Student: The target is the PH domain of mouse Ras-specific guanine nucleotide-releasing factor 1: DGTRKGYLSKRSADNPKWQTKWFALLQNLLFYFESDSSPRPSGLYLLEGSICKRAPSPKRGTSSKESGEKQQHYFTVNFSNDSQKTLELRTEDAKDCDEWVAAIARASY

The starting design is a 65-residue minibinder: SLYKRAFNLAKQAREIGISRKAFKEVASKKKLSKRMRRLFKLIEEDLEYLDYLDEKSGGSSSSNN

The two are predicted to dock like this:
Amino acid sequence: DGTRKGYLSKRSADNPKWQTKWFALLQNLLFYFESDSSPRPSGLYLLEGSICKRAPSPKRGTSSKESGEKQQHYFTVNFSNDSQKTLELRTEDAKDCDEWVAAIARASY
Amino acid sequence: SLYKRAFNLAKQAREIGISRKAFKEVASKKKLSKRMRRLFKLIEEDLEYLDYLDEKSGGSSSSNN
């Protein structure tokens, strides 16, 4: 309770490239690392007052339909302060997506 | 309370592999509110304390010093 970890792909509104990072949620602190073996974090998001919700696929980005019926499942985190741009996240597993949204929503409260 | 939250965070950090140095590095690079700086400092102290207890119980519990 209050923790969750796993790979997600992220991008911010000012960078169109998706980058896979290892995320670790501790209460309302969302750390991310380059990988699960990285010794130091690449960054931190403070989730207090944020809003996390499922999102549709971004407008006509290239989809990975080559892997059969598996598609990306998207969600976003909007922060309460103006200095943090919207964080876009995705994962290949729908249940993983729902669980992350629930975990982050609880953490933002 | 802030103390209880910091302790719980320190325990959880150890469980998922987030080190004391991770908190220190983020605090040095990210502008944190006064409240968050205090929380991070308490977490760092709790992690150091938990590491000490782990070393003490693992190495000295059978020692009669």

How does it sit?

Tutor: Binder Leu9, Ile16, Ile18, Phe23, Val26 and Phe40 cover a hydrophobic patch on the target's strands, made of Leu26, Leu29, Phe31, Phe33 and Leu44. Binder Glu25 forms a salt bridge with target Arg40. All structures and outcomes here are computed, so real binding may differ.

Student: Would skipping the binder swaps Ile16→Val and Lys30→Gln mean missing a better design?

Tutor: Yes, predicted binding improves, making this the reference, the best design so far. Val16 still meets target Leu26, while Gln30 gives up target Leu46 and hydrogen-bonds to the backbone of target Leu44. That bond may help, but neither swap is tested alone.

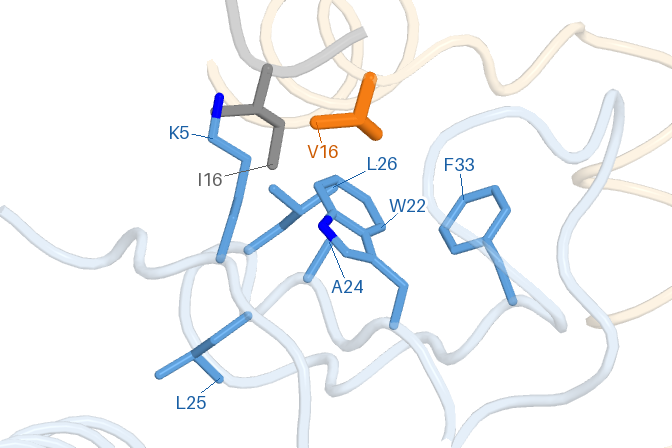
Ile16→Val near target Leu26 and Phe33, with the old side chain gray, the new one orange and target residues blue. Each close-up shows one of several predicted models, with close polar atoms joined by dashes; a bond that most other predictions lack is treated as absent in the text.

Student: Against the reference, does Leu32→His improve binding?

Tutor: No, predicted binding falls sharply. Histidine sits against target Leu46, which leucine only grazed, but binder Gln30 loses its hold on target Leu44. The more polar ring may disturb this binder loop.

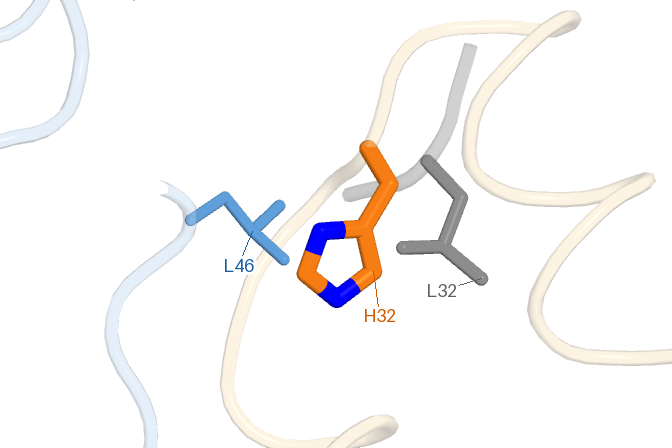
Leu32→His beside target Leu46.

Student: Is Ile18→Ala harmful or helpful?

Tutor: Very harmful, by prediction. This loop isoleucine lies against target Phe31, Phe33 and Pro41, and with alanine the binder cannot be placed reliably. A lone methyl group is probably too small to cover those rings.

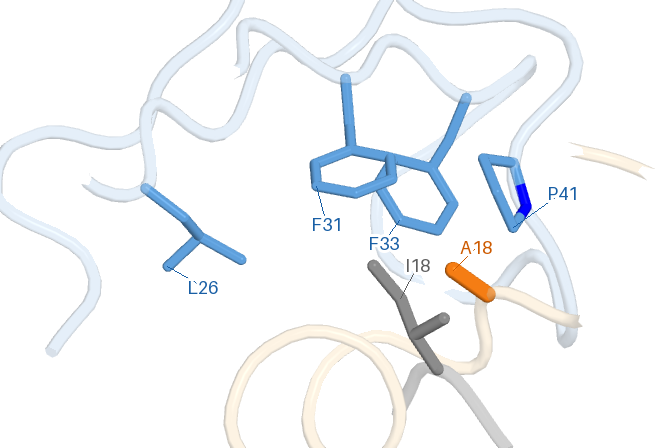
Ile18→Ala near target Phe31, Phe33 and Pro41.

Student: Consider Gln30→Trp with Met36→Lys. Does that raise, lower or preserve binding?

Tutor: It lowers predicted binding greatly, leaving no dependable pose. Tryptophan replaces the amide that was at the target's Leu44 backbone, and lysine puts a charge where methionine skimmed target Leu29 and Leu46. Either could be responsible.

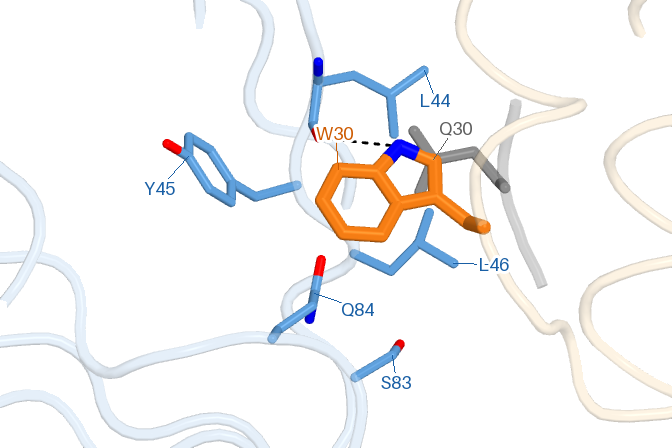
Gln30→Trp near target Leu44, Tyr45 and Leu46.

Student: If I drop the design with Arg5→Glu, Leu9→Glu and Gln12→Glu, do I miss a better binder?

Tutor: No, it is expected to bind far worse. Along the binder's first helix, position 5 loses its hydrogen bonds to target Gln27 and Asn28, and position 12 leaves target Leu26. Glu9 stays against target Leu26 and Leu29, where burying a charge is probably costly, though the three effects cannot be separated.

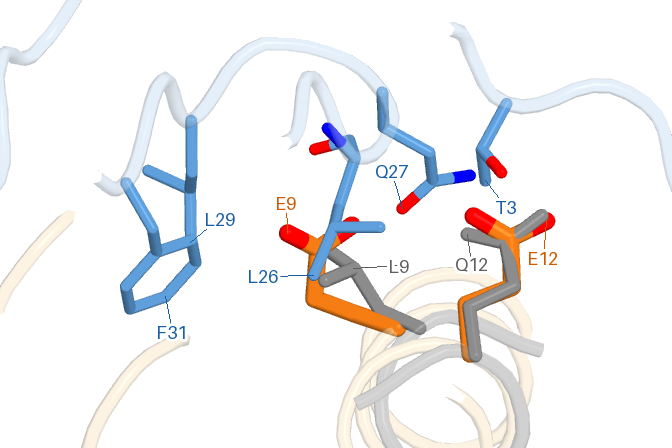
Leu9→Glu and Gln12→Glu near target Thr3, Leu26, Gln27 and Leu29.

Student: Does Ile43→Val bind better than the reference?

Tutor: Yes, in the prediction, and it becomes the reference. In the third helix, isoleucine brushed target Leu29, whereas valine makes no lasting contact. Binder Val16 gains target Lys5, but the contacts do not clearly explain the improvement.

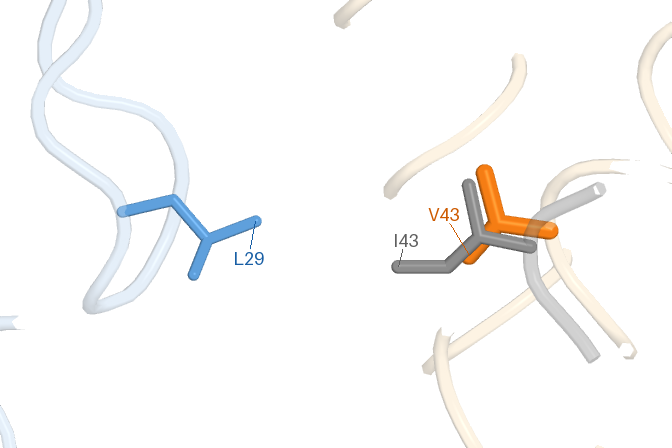
Ile43→Val near target Leu29.

Student: Do Gln12→Asn and Arg35→Ile together help or harm?

Tutor: They harm predicted binding. The shorter Asn12 keeps target Leu26 but no longer reaches target Thr3, and Ile35 forfeits the third helix's salt bridge to target Glu48. Either loss could matter.

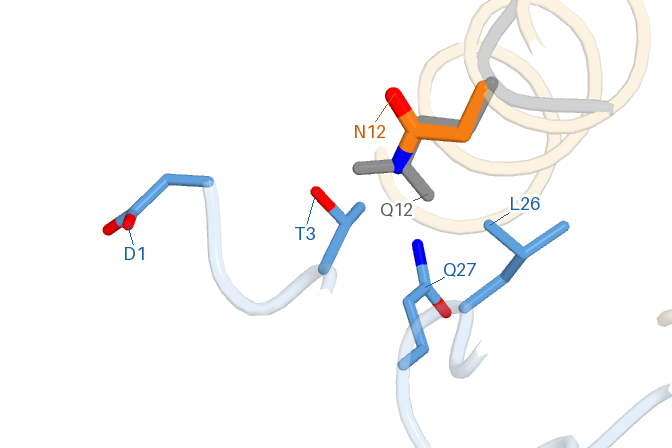
Gln12→Asn near target Thr3 and Leu26.

Student: Take Gln12→Tyr alone. Does binding rise, fall or hold?

Tutor: Computed binding falls steeply. Tyrosine keeps target Thr3 and Leu26, adds target Gln27 and hydrogen-bonds to the backbone of target Asp1. Yet binder Glu25 loses its salt bridge to target Arg40, so accommodating the ring may strain the fit elsewhere.

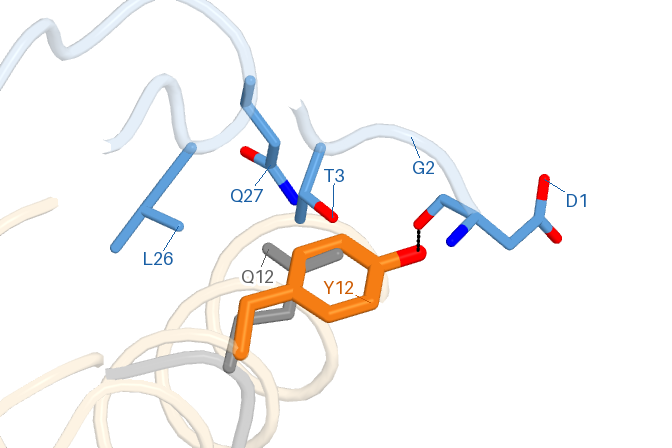
Gln12→Tyr near target Asp1, Thr3, Leu26 and Gln27.

Student: Would leaving out the combination Gln12→Phe, Val26→His and Met36→Ile cost me a better binder?

Tutor: No, its predicted binding is much weaker. Phe12 spreads over target Thr3, Lys5, Ala24 and Leu26, His26 trades target Pro41 and Gly43 for Phe31, and Ile36 meets target Gln27. The binder shifts and its Arg5 loses hydrogen bonds, so the new contacts may reflect a poorer seating.

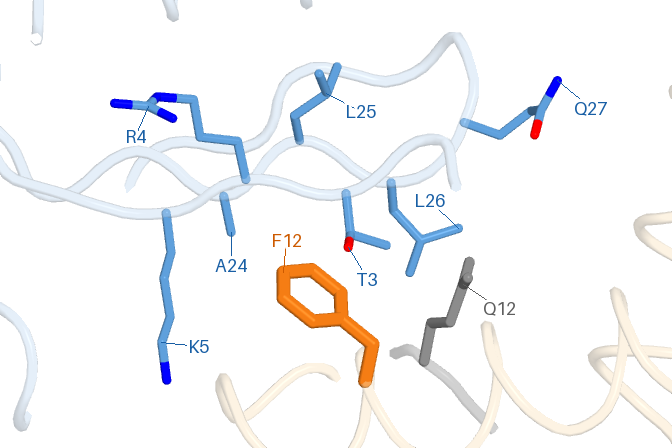
Gln12→Phe near target Thr3, Lys5, Ala24 and Leu26.

Student: Compared with the reference, is binding improved by Val26→Leu, Leu39→Phe and Val43→Ile?

Tutor: Yes, modelled binding improves, and all three enter the reference, restoring Ile43. In the second helix, binder Leu26 keeps target Pro41, Gly43 and Leu44 and also reaches Phe31. Phe39 and Ile43 only skim the target, while binder Ala22 gains target Pro41, and binder Met36 gains target Leu46 and Glu48. The longer leucine plausibly fills the patch better, but its share is not isolated.

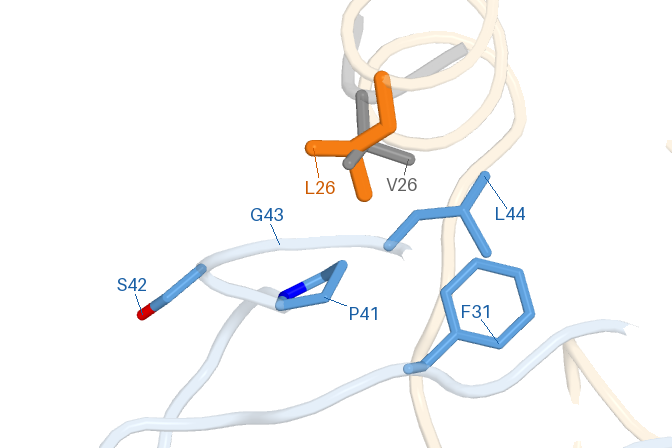
Val26→Leu near target Phe31, Pro41, Gly43 and Leu44.

Student: Is Leu9→Asp with Gln12→Ile helpful or harmful?

Tutor: Severely harmful, the prediction suggests, and no trustworthy pose emerges. Binder Leu9 rested on target Leu26, Gln27 and Leu29, a largely greasy spot that should suit a short, charged aspartate poorly. Ile12 may contribute too.

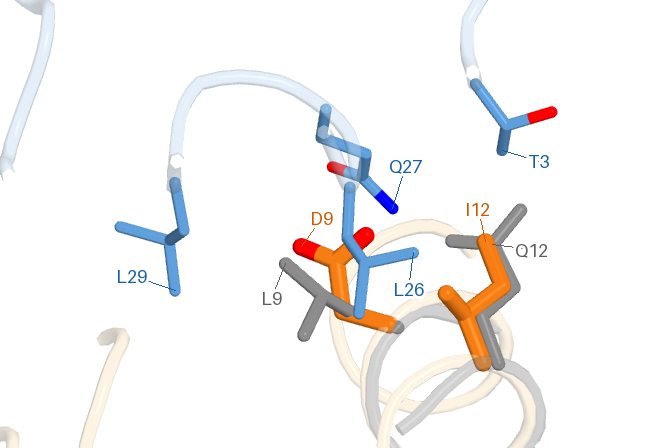
Leu9→Asp and Gln12→Ile laid onto the reference pose, near target Thr3, Leu26, Gln27 and Leu29.

Student: Consider Gln12→Glu, Glu15→Lys and Val16→Ile. Is binding raised, lowered or preserved?

Tutor: Predicted binding is roughly preserved, so the reference stays. Glu12 keeps target Leu26, position 15 still has no steady partner, and Ile16 adds target Lys5 and Leu26 to Phe33. Glu12 is tolerated here, which points suspicion at Glu5 or Glu9 in the earlier triple-glutamate design.

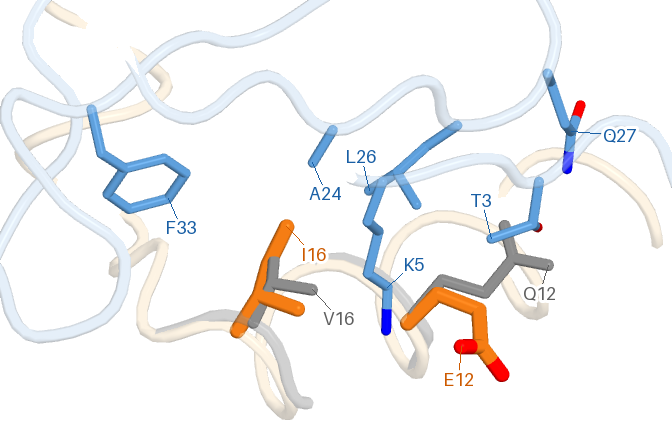
Val16→Ile and Gln12→Glu near target Lys5, Leu26 and Phe33.

Student: Suppose I pass over the design with Arg5→Gln, Ala13→Phe and Leu26→Thr. Am I missing an improvement?

Tutor: No, expected binding is far weaker. Gln5 keeps only the backbone hydrogen bond with target Gln27, and the small, polar Thr26 loses target Phe31, Pro41 and Leu44. Phe13 gains contact with target Leu26, Leu29 and Phe31, but may either crowd the interface or simply fail to compensate.

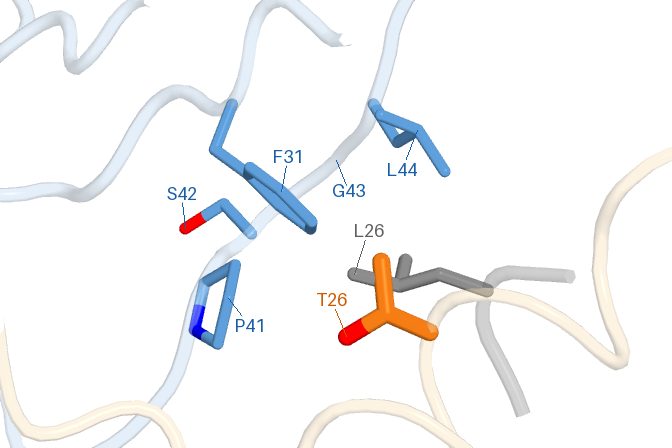
Binder Leu26→Thr near target Phe31, Pro41, Gly43 and Leu44.

Student: Does Phe39→Ala improve on the reference?

Tutor: No, predicted binding is on a par, and Phe39 stays. Its ring only grazed target Gln27 and Asn28, and alanine has no stable contact. Binder Arg5 and Met36 lose some contacts while binder Gln30 gains target Leu46. The ring seems dispensable.

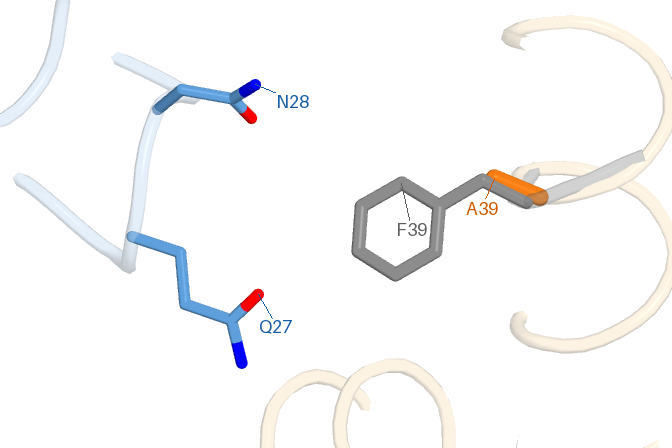
Phe39→Ala near target Gln27 and Asn28.

Student: Is Leu9→Ile with Gln30→Leu harmful or helpful?

Tutor: Neither, by prediction, so the reference stands. Ile9 keeps target Gln27 and Leu29 but leaves target Leu26. Leu30 lacks the backbone hydrogen bond but touches target Leu44 and Gln84. Binder Arg5 also exchanges its hydrogen bonds to target Gln27 for simple contact, so these bonds appear replaceable.

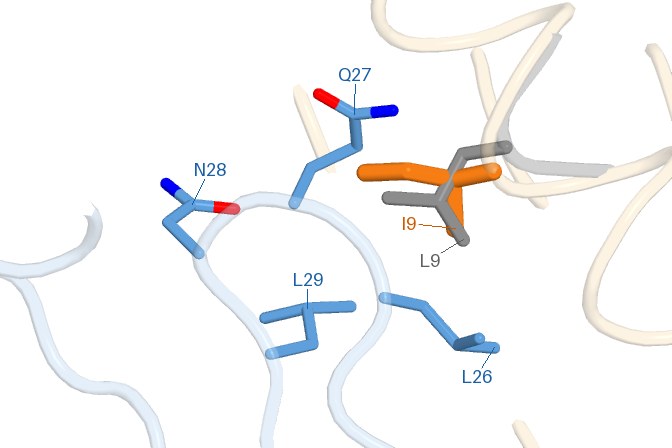
Leu9→Ile near target Leu26, Gln27 and Leu29.

Student: Take Asn8→Ser, Leu9→Asp and Ala22→Lys. Do they raise, lower or preserve binding?

Tutor: They lower computed binding drastically, and the binder's placement becomes uncertain. Asn8 hardly met target Gln27, while Ala22 lay against target Pro41, where lysine may fit badly. Aspartate facing the target's leucines is again a suspect, though it never appears alone.

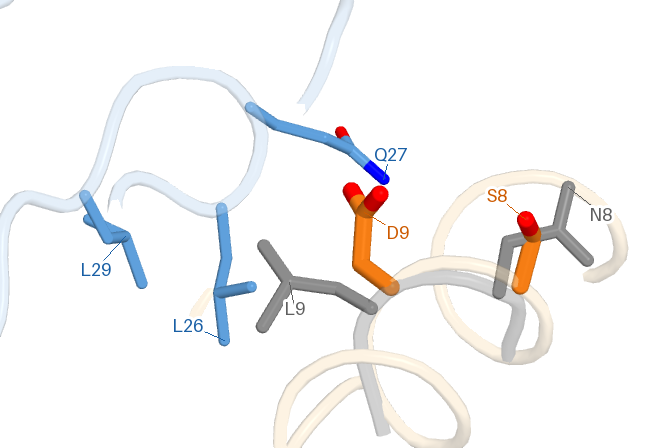
Leu9→Asp and Asn8→Ser laid onto the reference pose, near target Leu26, Gln27 and Leu29.

Student: Which design comes out best overall?

Tutor: The one carrying Ile16→Val, Val26→Leu, Lys30→Gln and Leu39→Phe. It is predicted to bind far better than the start, with a confidently modelled interface: SLYKRAFNLAKQAREVGISRKAFKELASKQKLSKRMRRFFKLIEEDLEYLDYLDEKSGGSSSSNN

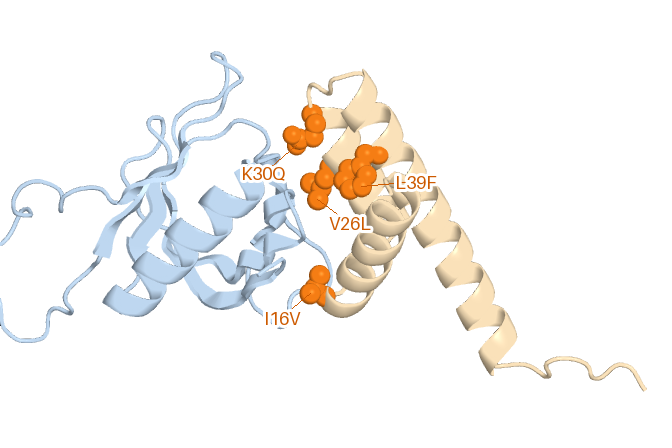
The final complex, with the target pale blue, the binder pale orange and side chains that differ from the start as orange spheres.

Student: What does this target want from a binder?

Tutor: The predictions favor well-fitted hydrophobic cover for its strands. That means leucine or isoleucine at binder position 9 against target Leu29, isoleucine at 18 over target Phe31 and Phe33, and leucine at 26 spanning target Phe31, Pro41 and Leu44, supported by binder Phe23 and Phe40. Around this core, binder Arg5 and Gln30 supply hydrogen bonds, although a design with Leu30 does about as well.

They disfavor shrinking binder Ile18 to alanine, histidine at 32 and an aromatic ring at 12. Designs with an acid at 9 or a polar residue at 26 also fare badly, though always alongside other swaps. Extra contacts alone do not ensure better predicted binding.